# Side-chain preferences of a minibinder against a CRISPR type III-associated protein

A phenylalanine on a target helix lay at the centre of the binding site, approached by both helices of an 89-residue minibinder. The target was a CRISPR type III-associated protein domain-containing protein from Bacteroidota. All structures and outcomes described here were computed, with prediction rather than an assay deciding each comparison.

Target sequence: MELTYKITFLSDWHCGSGLSGGAEADATVIKDDRNLPYIAGKTIKGLLKEALEEMYEVKPDTKEKICIDELLGYEIKDEKTKKVIETKSGIAFFSNATLPKEEKEDITPVLSDFLYRNIASTQIEKNGTAKDNSLRVMEVCIPITLEGRITGIASEKQIELLTNALKWVRHLGVNRNRGLGRCKFEITPKSN

Starting binder sequence: MTIKFDASGSYPKAAISMFLELIKSGAKPKKLDIKVIIENDGKTEEYDVTAEDDDLEELIREAARQLKEIRRKNPGMEVLSISMTITER

Predicted starting complex, target first:
């Protein structure tokens, strides 16, 4: 079974080397070889895993957790050391989220630069103070719509769980508290 | 010939759409004249962009450079109108 979705950004956004928490404001937006923005499938998976964990904390359900663990995979940790001793792969595949096909074909390299702009940010030193005379530039992408696909889904329950998780996500990328990365996920009809 | 787009809100999207319509039109312009009307902090401002080149890609690149400069000088602006007039060869 598969699920298709779109992400509509409602503000400027920055997704660097995945959602691993882009630490530095100097990072550039991840782009493909045509200078077009995308979100890696592993970033989408991480967002949905985090959303499902938050939803589980609100309404624990052991049967749902089993479905989630099958879908996304899980780690087994030593109780005392907290070291990972085993990893189980999930059954689902998460595609990259990319521009719709028509836009990817229409937006040539000369136009792709319009998708990005630079904003100023201030570096913070490790002692918690602003670095004097240091103004950094962070690249952001404009509000756009991306689309993606999740395949390898085994049951209608897993479809429901993923659907709810997609609707739970409200932000993607860095600097959420500066108004960046606001987004909305929507389930779409399958395209050919 | 005159090609006009009226757009508001997202300046980069309006500019992309305008250039895409030019490319899809099959027109062979020699010159572009673009008028941009923005709102910035409650004030309306008007800018003119002119680019001239025989090569369509270079024509768009120069016009795009000027449009990006307007955005750089006016962070937070909202586009009230963008209109392009082309002159063909």

Around this residue, Phe114, the target presented hydrophobic side chains, including Val110, Leu111 and Leu115, bordered by acidic residues and a loop bearing Ile142 and Pro143. Each variant carried one binder mutation and was compared with the current lead, initially the starting design.

(1) A64M, in helix 2, was predicted to bind about as well as the current lead, which was retained. Ala64 had touched target Phe114, and methionine kept that contact while also reaching Val110 and Leu111. The longer, flexible side chain was evidently accommodated, but its wider reach brought no clear benefit.

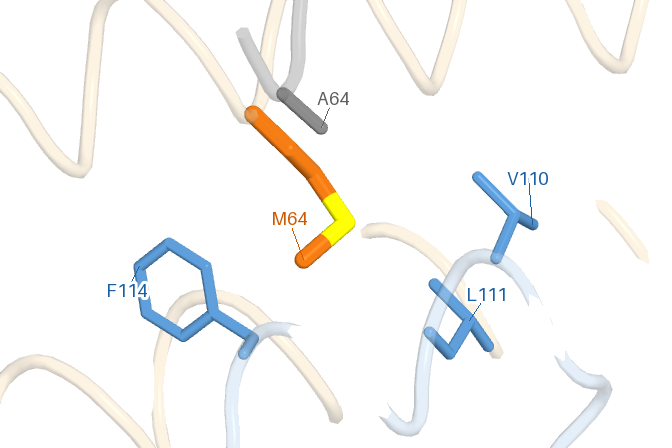
A64M is shown with the old side chain in gray, the new one in orange, and target Val110, Leu111 and Phe114 in blue. Dashes in these pictures mark polar contacts in a single prediction; the text follows the consensus of the predictions, so the two can differ.

(2) F19M, in helix 1, yielded a binder expected to grip the target less firmly than the current lead. Phe19 had rested against target Leu111 and Phe114, whereas the variant could not be placed reliably. Methionine is also hydrophobic, so the loss suggested that the ring's broad, rigid shape mattered.

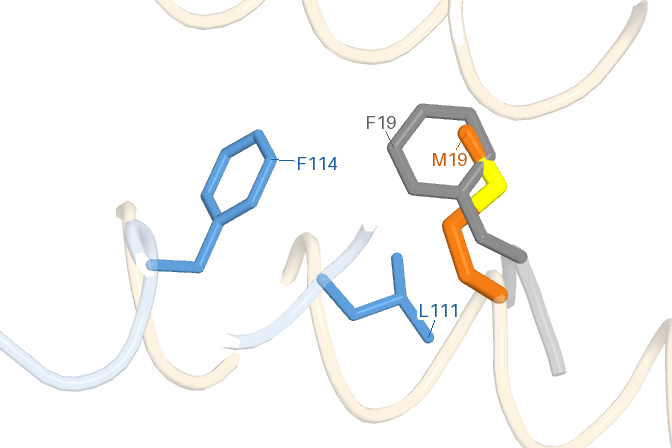
F19M is shown beside target Leu111 and Phe114.

(3) Against the current lead, the F19N variant lost on predicted affinity. No dependable binding geometry emerged. A small polar amide was probably a poor substitute for the ring that had covered target Leu111 and Phe114, and Phe19 stayed.

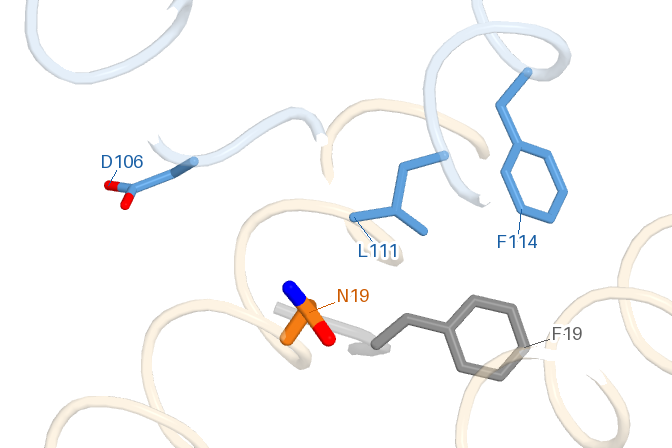
F19N is shown with target Asp106, Leu111 and Phe114.

(4) K68Y, in helix 2, merited attention because it impaired modelled binding relative to the current lead. Lys68 had lain against target Phe114, as the hydrocarbon portion of a lysine readily can. The variant's placement was uncertain, but a stiff ring may have fitted less easily than a flexible chain.

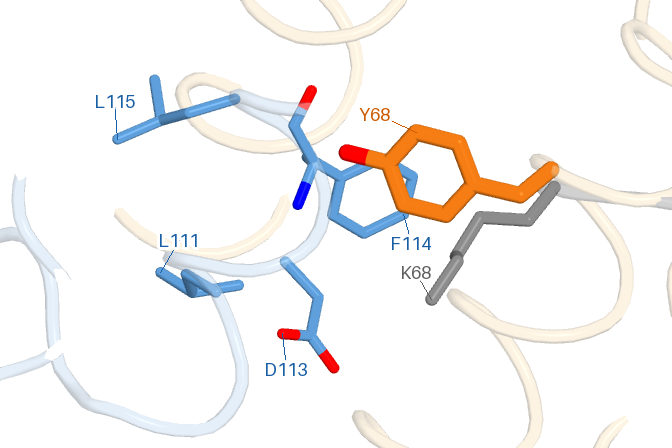
The K68Y variant is laid onto the earlier design's pose, near target Leu111, Asp113, Phe114 and Leu115.

(5) For K24N, in helix 1, computed binding was worse than for the current lead. Lys24 had formed a salt bridge with target Asp106, which the shorter, neutral asparagine could not reproduce. Loss of this charge pairing was a plausible cause, although the new complex was too uncertain to confirm it.

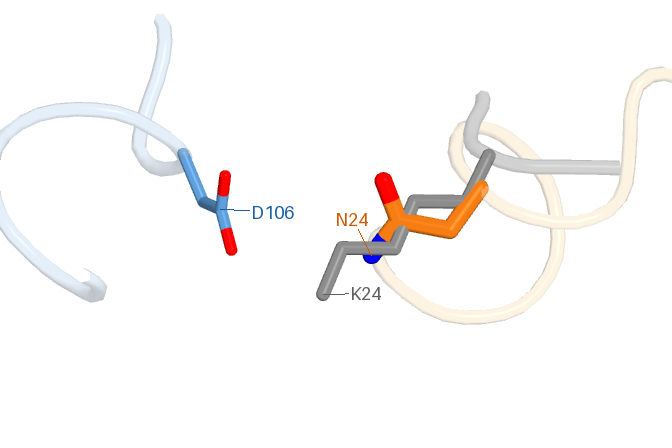
K24N is shown next to target Asp106.

(6) A15W, in helix 1, produced a binder predicted to hold the target more weakly than the current lead. The methyl group of Ala15 had sat directly against target Phe114. Tryptophan gave no trustworthy arrangement, perhaps because its bulky indole found too little room there.

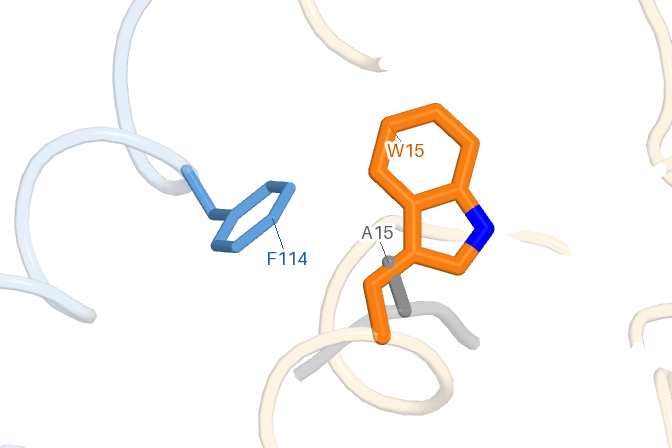
A15W is shown beside target Phe114.

(7) Against the current lead, the L67W variant fell behind on expected affinity. Leu67 had contacted target Phe114 from helix 2, and the modelling did not settle how the variant bound. As at position 15, the likely difficulty was added bulk beside the target's ring.

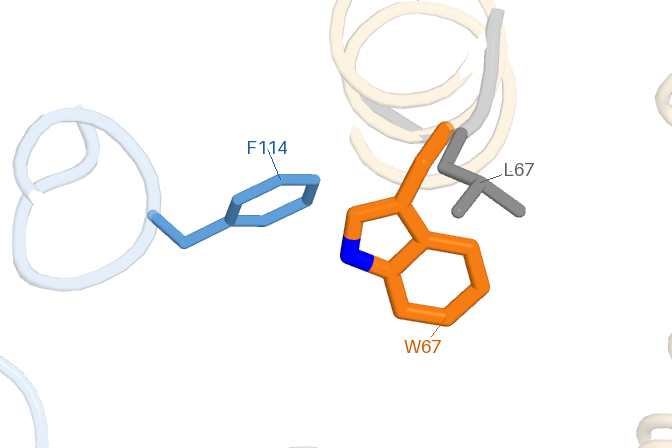
The L67W variant is superimposed on the earlier design's pose, with target Phe114.

(8) I16L, in helix 1, merited attention because it greatly improved predicted binding, and the variant became the current lead. Ile16 had touched target Phe114 and Leu115, while leucine lay against Ile107, Leu111 and Leu115. Elsewhere, binder Pro12 gained contact with target Phe114 and Arg117, and binder Lys13 with Ile142. Binder Leu20 and Ile60 parted from target Leu111 and Val110, respectively, and Lys24 lost its salt bridge to Asp106. Moving the side-chain branch one carbon outward apparently let the helix seat better, outweighing those losses.

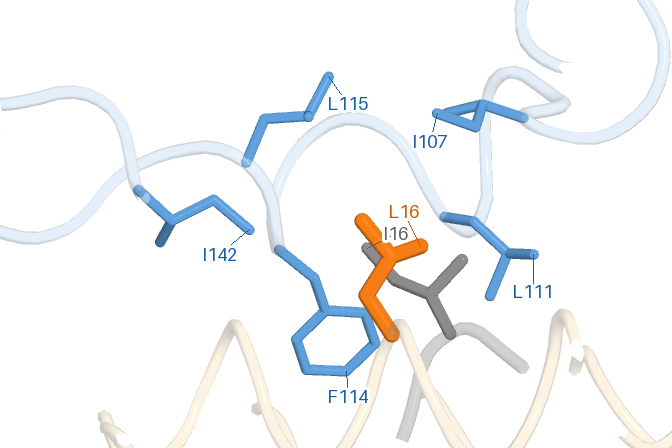
I16L is shown among target Ile107, Leu111, Phe114, Leu115 and Ile142.

(9) With L16T, computed binding was far worse than with the current lead. The contacts of Leu16 with target Ile107, Leu111 and Leu115 gave way to a complex that could not be modelled with confidence. Threonine, shorter, polar and branched near the backbone like isoleucine, probably filled this hydrophobic patch poorly.

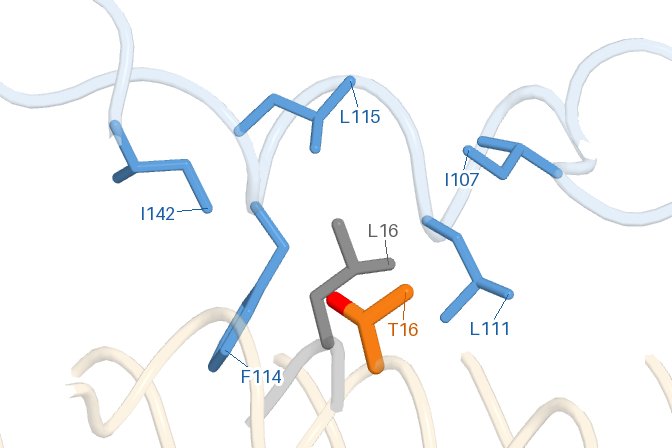
L16T is shown with target Ile107, Leu111, Phe114, Leu115 and Ile142.

(10) L16Y yielded a binder modelled as gripping far less firmly than the current lead. Tyrosine hydrogen-bonded to target Glu103 and touched Ile107, Phe114, Leu115 and Ile142, but no longer Leu111. Meanwhile, binder Pro12 lost target Ile142, and binder Leu20 exchanged Asp106 and Ile107 for Glu103. The large ring seemed to make its contacts at its neighbours' expense, and Leu16 was kept.

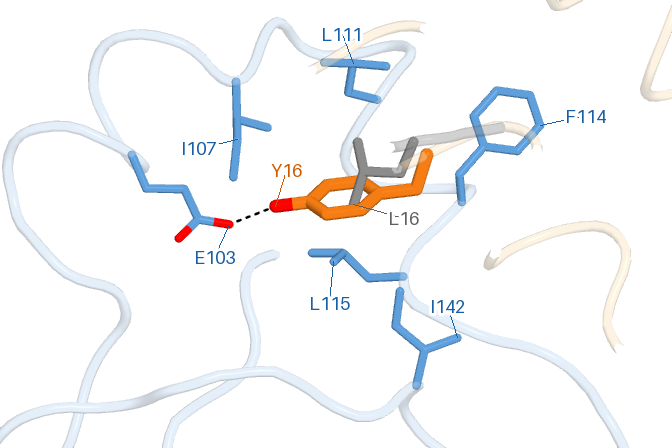
L16Y is shown among target Glu103, Ile107, Leu111, Phe114, Leu115 and Ile142.

(11) Against the current lead, the P12F variant lost heavily on predicted affinity. Pro12, in helix 1, had nestled against target Phe114, Arg117 and Ile142, of which phenylalanine retained only Phe114. Binder Lys68 and Arg71 lost their hydrogen bonds to the backbones of target Val110 and Tyr116, respectively, and Arg71 came close to the like-charged target Arg117. Replacing the compact proline thus appeared to disturb both helices.

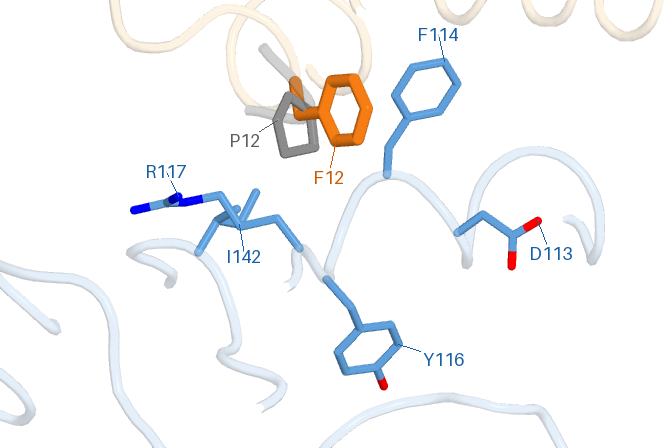
P12F is shown with target Asp113, Phe114, Tyr116, Arg117 and Ile142.

(12) K13T, in helix 1, was of interest because it weakened expected binding relative to the current lead. Lys13 had leaned on target Ile142, whereas threonine only grazed Ile142 and Pro143. Its side chain was probably too short to lie properly against this loop.

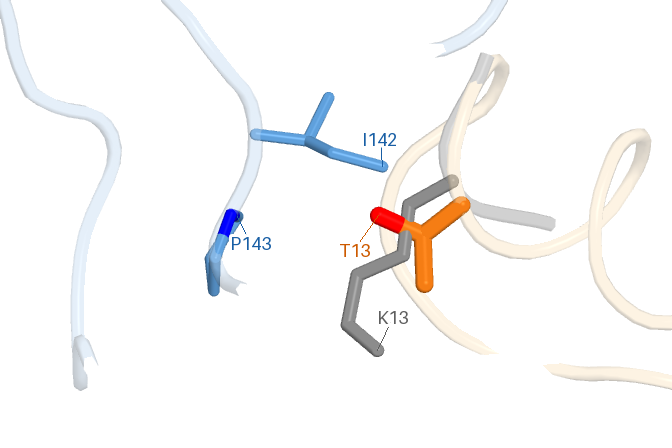
K13T is shown beside target Ile142 and Pro143.

(13) For K24R, computed binding was better than for the current lead, and the mutation was carried forward. Lys24 by then made only marginal contact with target Asp106, while arginine formed salt bridges with Glu103 and Asp106. Together with the asparagine result, this suggested that the acidic edge rewarded a positive charge, especially a broad, far-reaching guanidinium group.

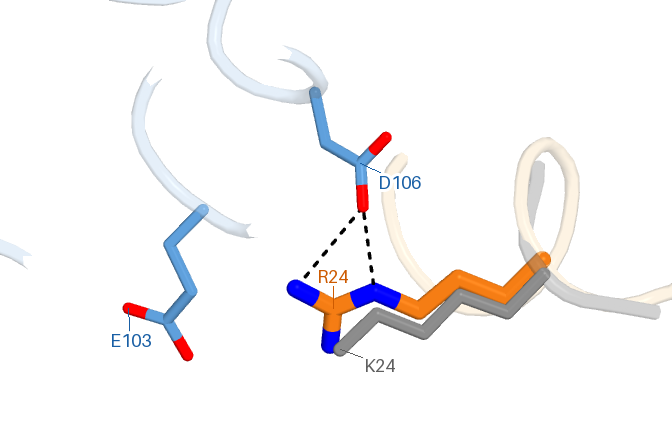
K24R is shown with target Glu103 and Asp106.

(14) A64F gave a binder predicted to hold the target much less firmly than the current lead. Ala64 had still adjoined target Phe114, and the variant had no reliable bound arrangement. Since methionine had been tolerated here, albeit in an earlier background, the ring's width and rigidity were likelier causes than length alone.

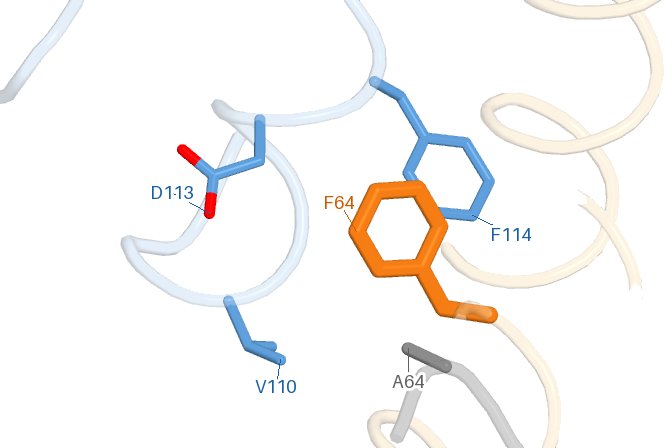
A64F is shown near target Val110, Asp113 and Phe114.

(15) Against the current lead, the K13Q variant won on predicted affinity and replaced it. Glutamine preserved lysine's contact with target Ile142 and added Pro143. Unlike threonine, it is long and unbranched near the backbone, which may have let it lie along the loop without any need for a positive charge.

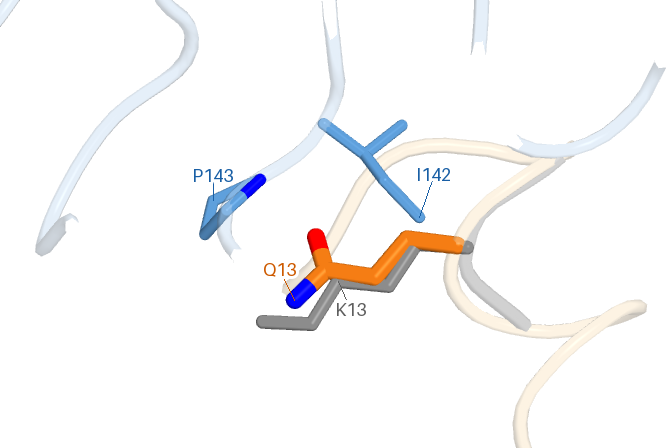
K13Q is shown next to target Ile142 and Pro143.

The best design overall combined I16L, K24R and K13Q, and was predicted to bind far better than the starting design, with a confidently modelled interface.

Final binder sequence: MTIKFDASGSYPQAALSMFLELIRSGAKPKKLDIKVIIENDGKTEEYDVTAEDDDLEELIREAARQLKEIRRKNPGMEVLSISMTITER

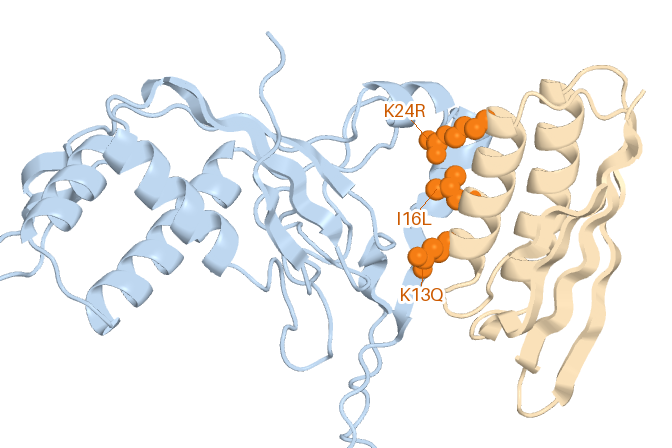
The whole final complex is shown with the target in pale blue, the binder in pale orange, and the side chains that differ from the start as orange spheres.

Taken together, the predictions favoured a closely fitted hydrophobic core. Leucine was preferred at binder position 16, against target Ile107, Leu111 and Leu115, and phenylalanine at 19, against Leu111 and Phe114. Binder Pro12, Ala15, Ala64, Leu67 and Lys68 completed the enclosure of target Phe114, with methionine tolerated at 64. At the margins, the predictions favoured glutamine at 13 against the target loop and arginine at 24 opposite target Glu103 and Asp106. In the final model, binder Lys68 also paired with target Asp113, and both Lys68 and Arg71 hydrogen-bonded to the target backbone. The changes to avoid, on these predictions, were new aromatic bulk at 12, 15, 16, 64, 67 or 68, removal of the ring at 19, and short polar side chains at 13, 16 or 24.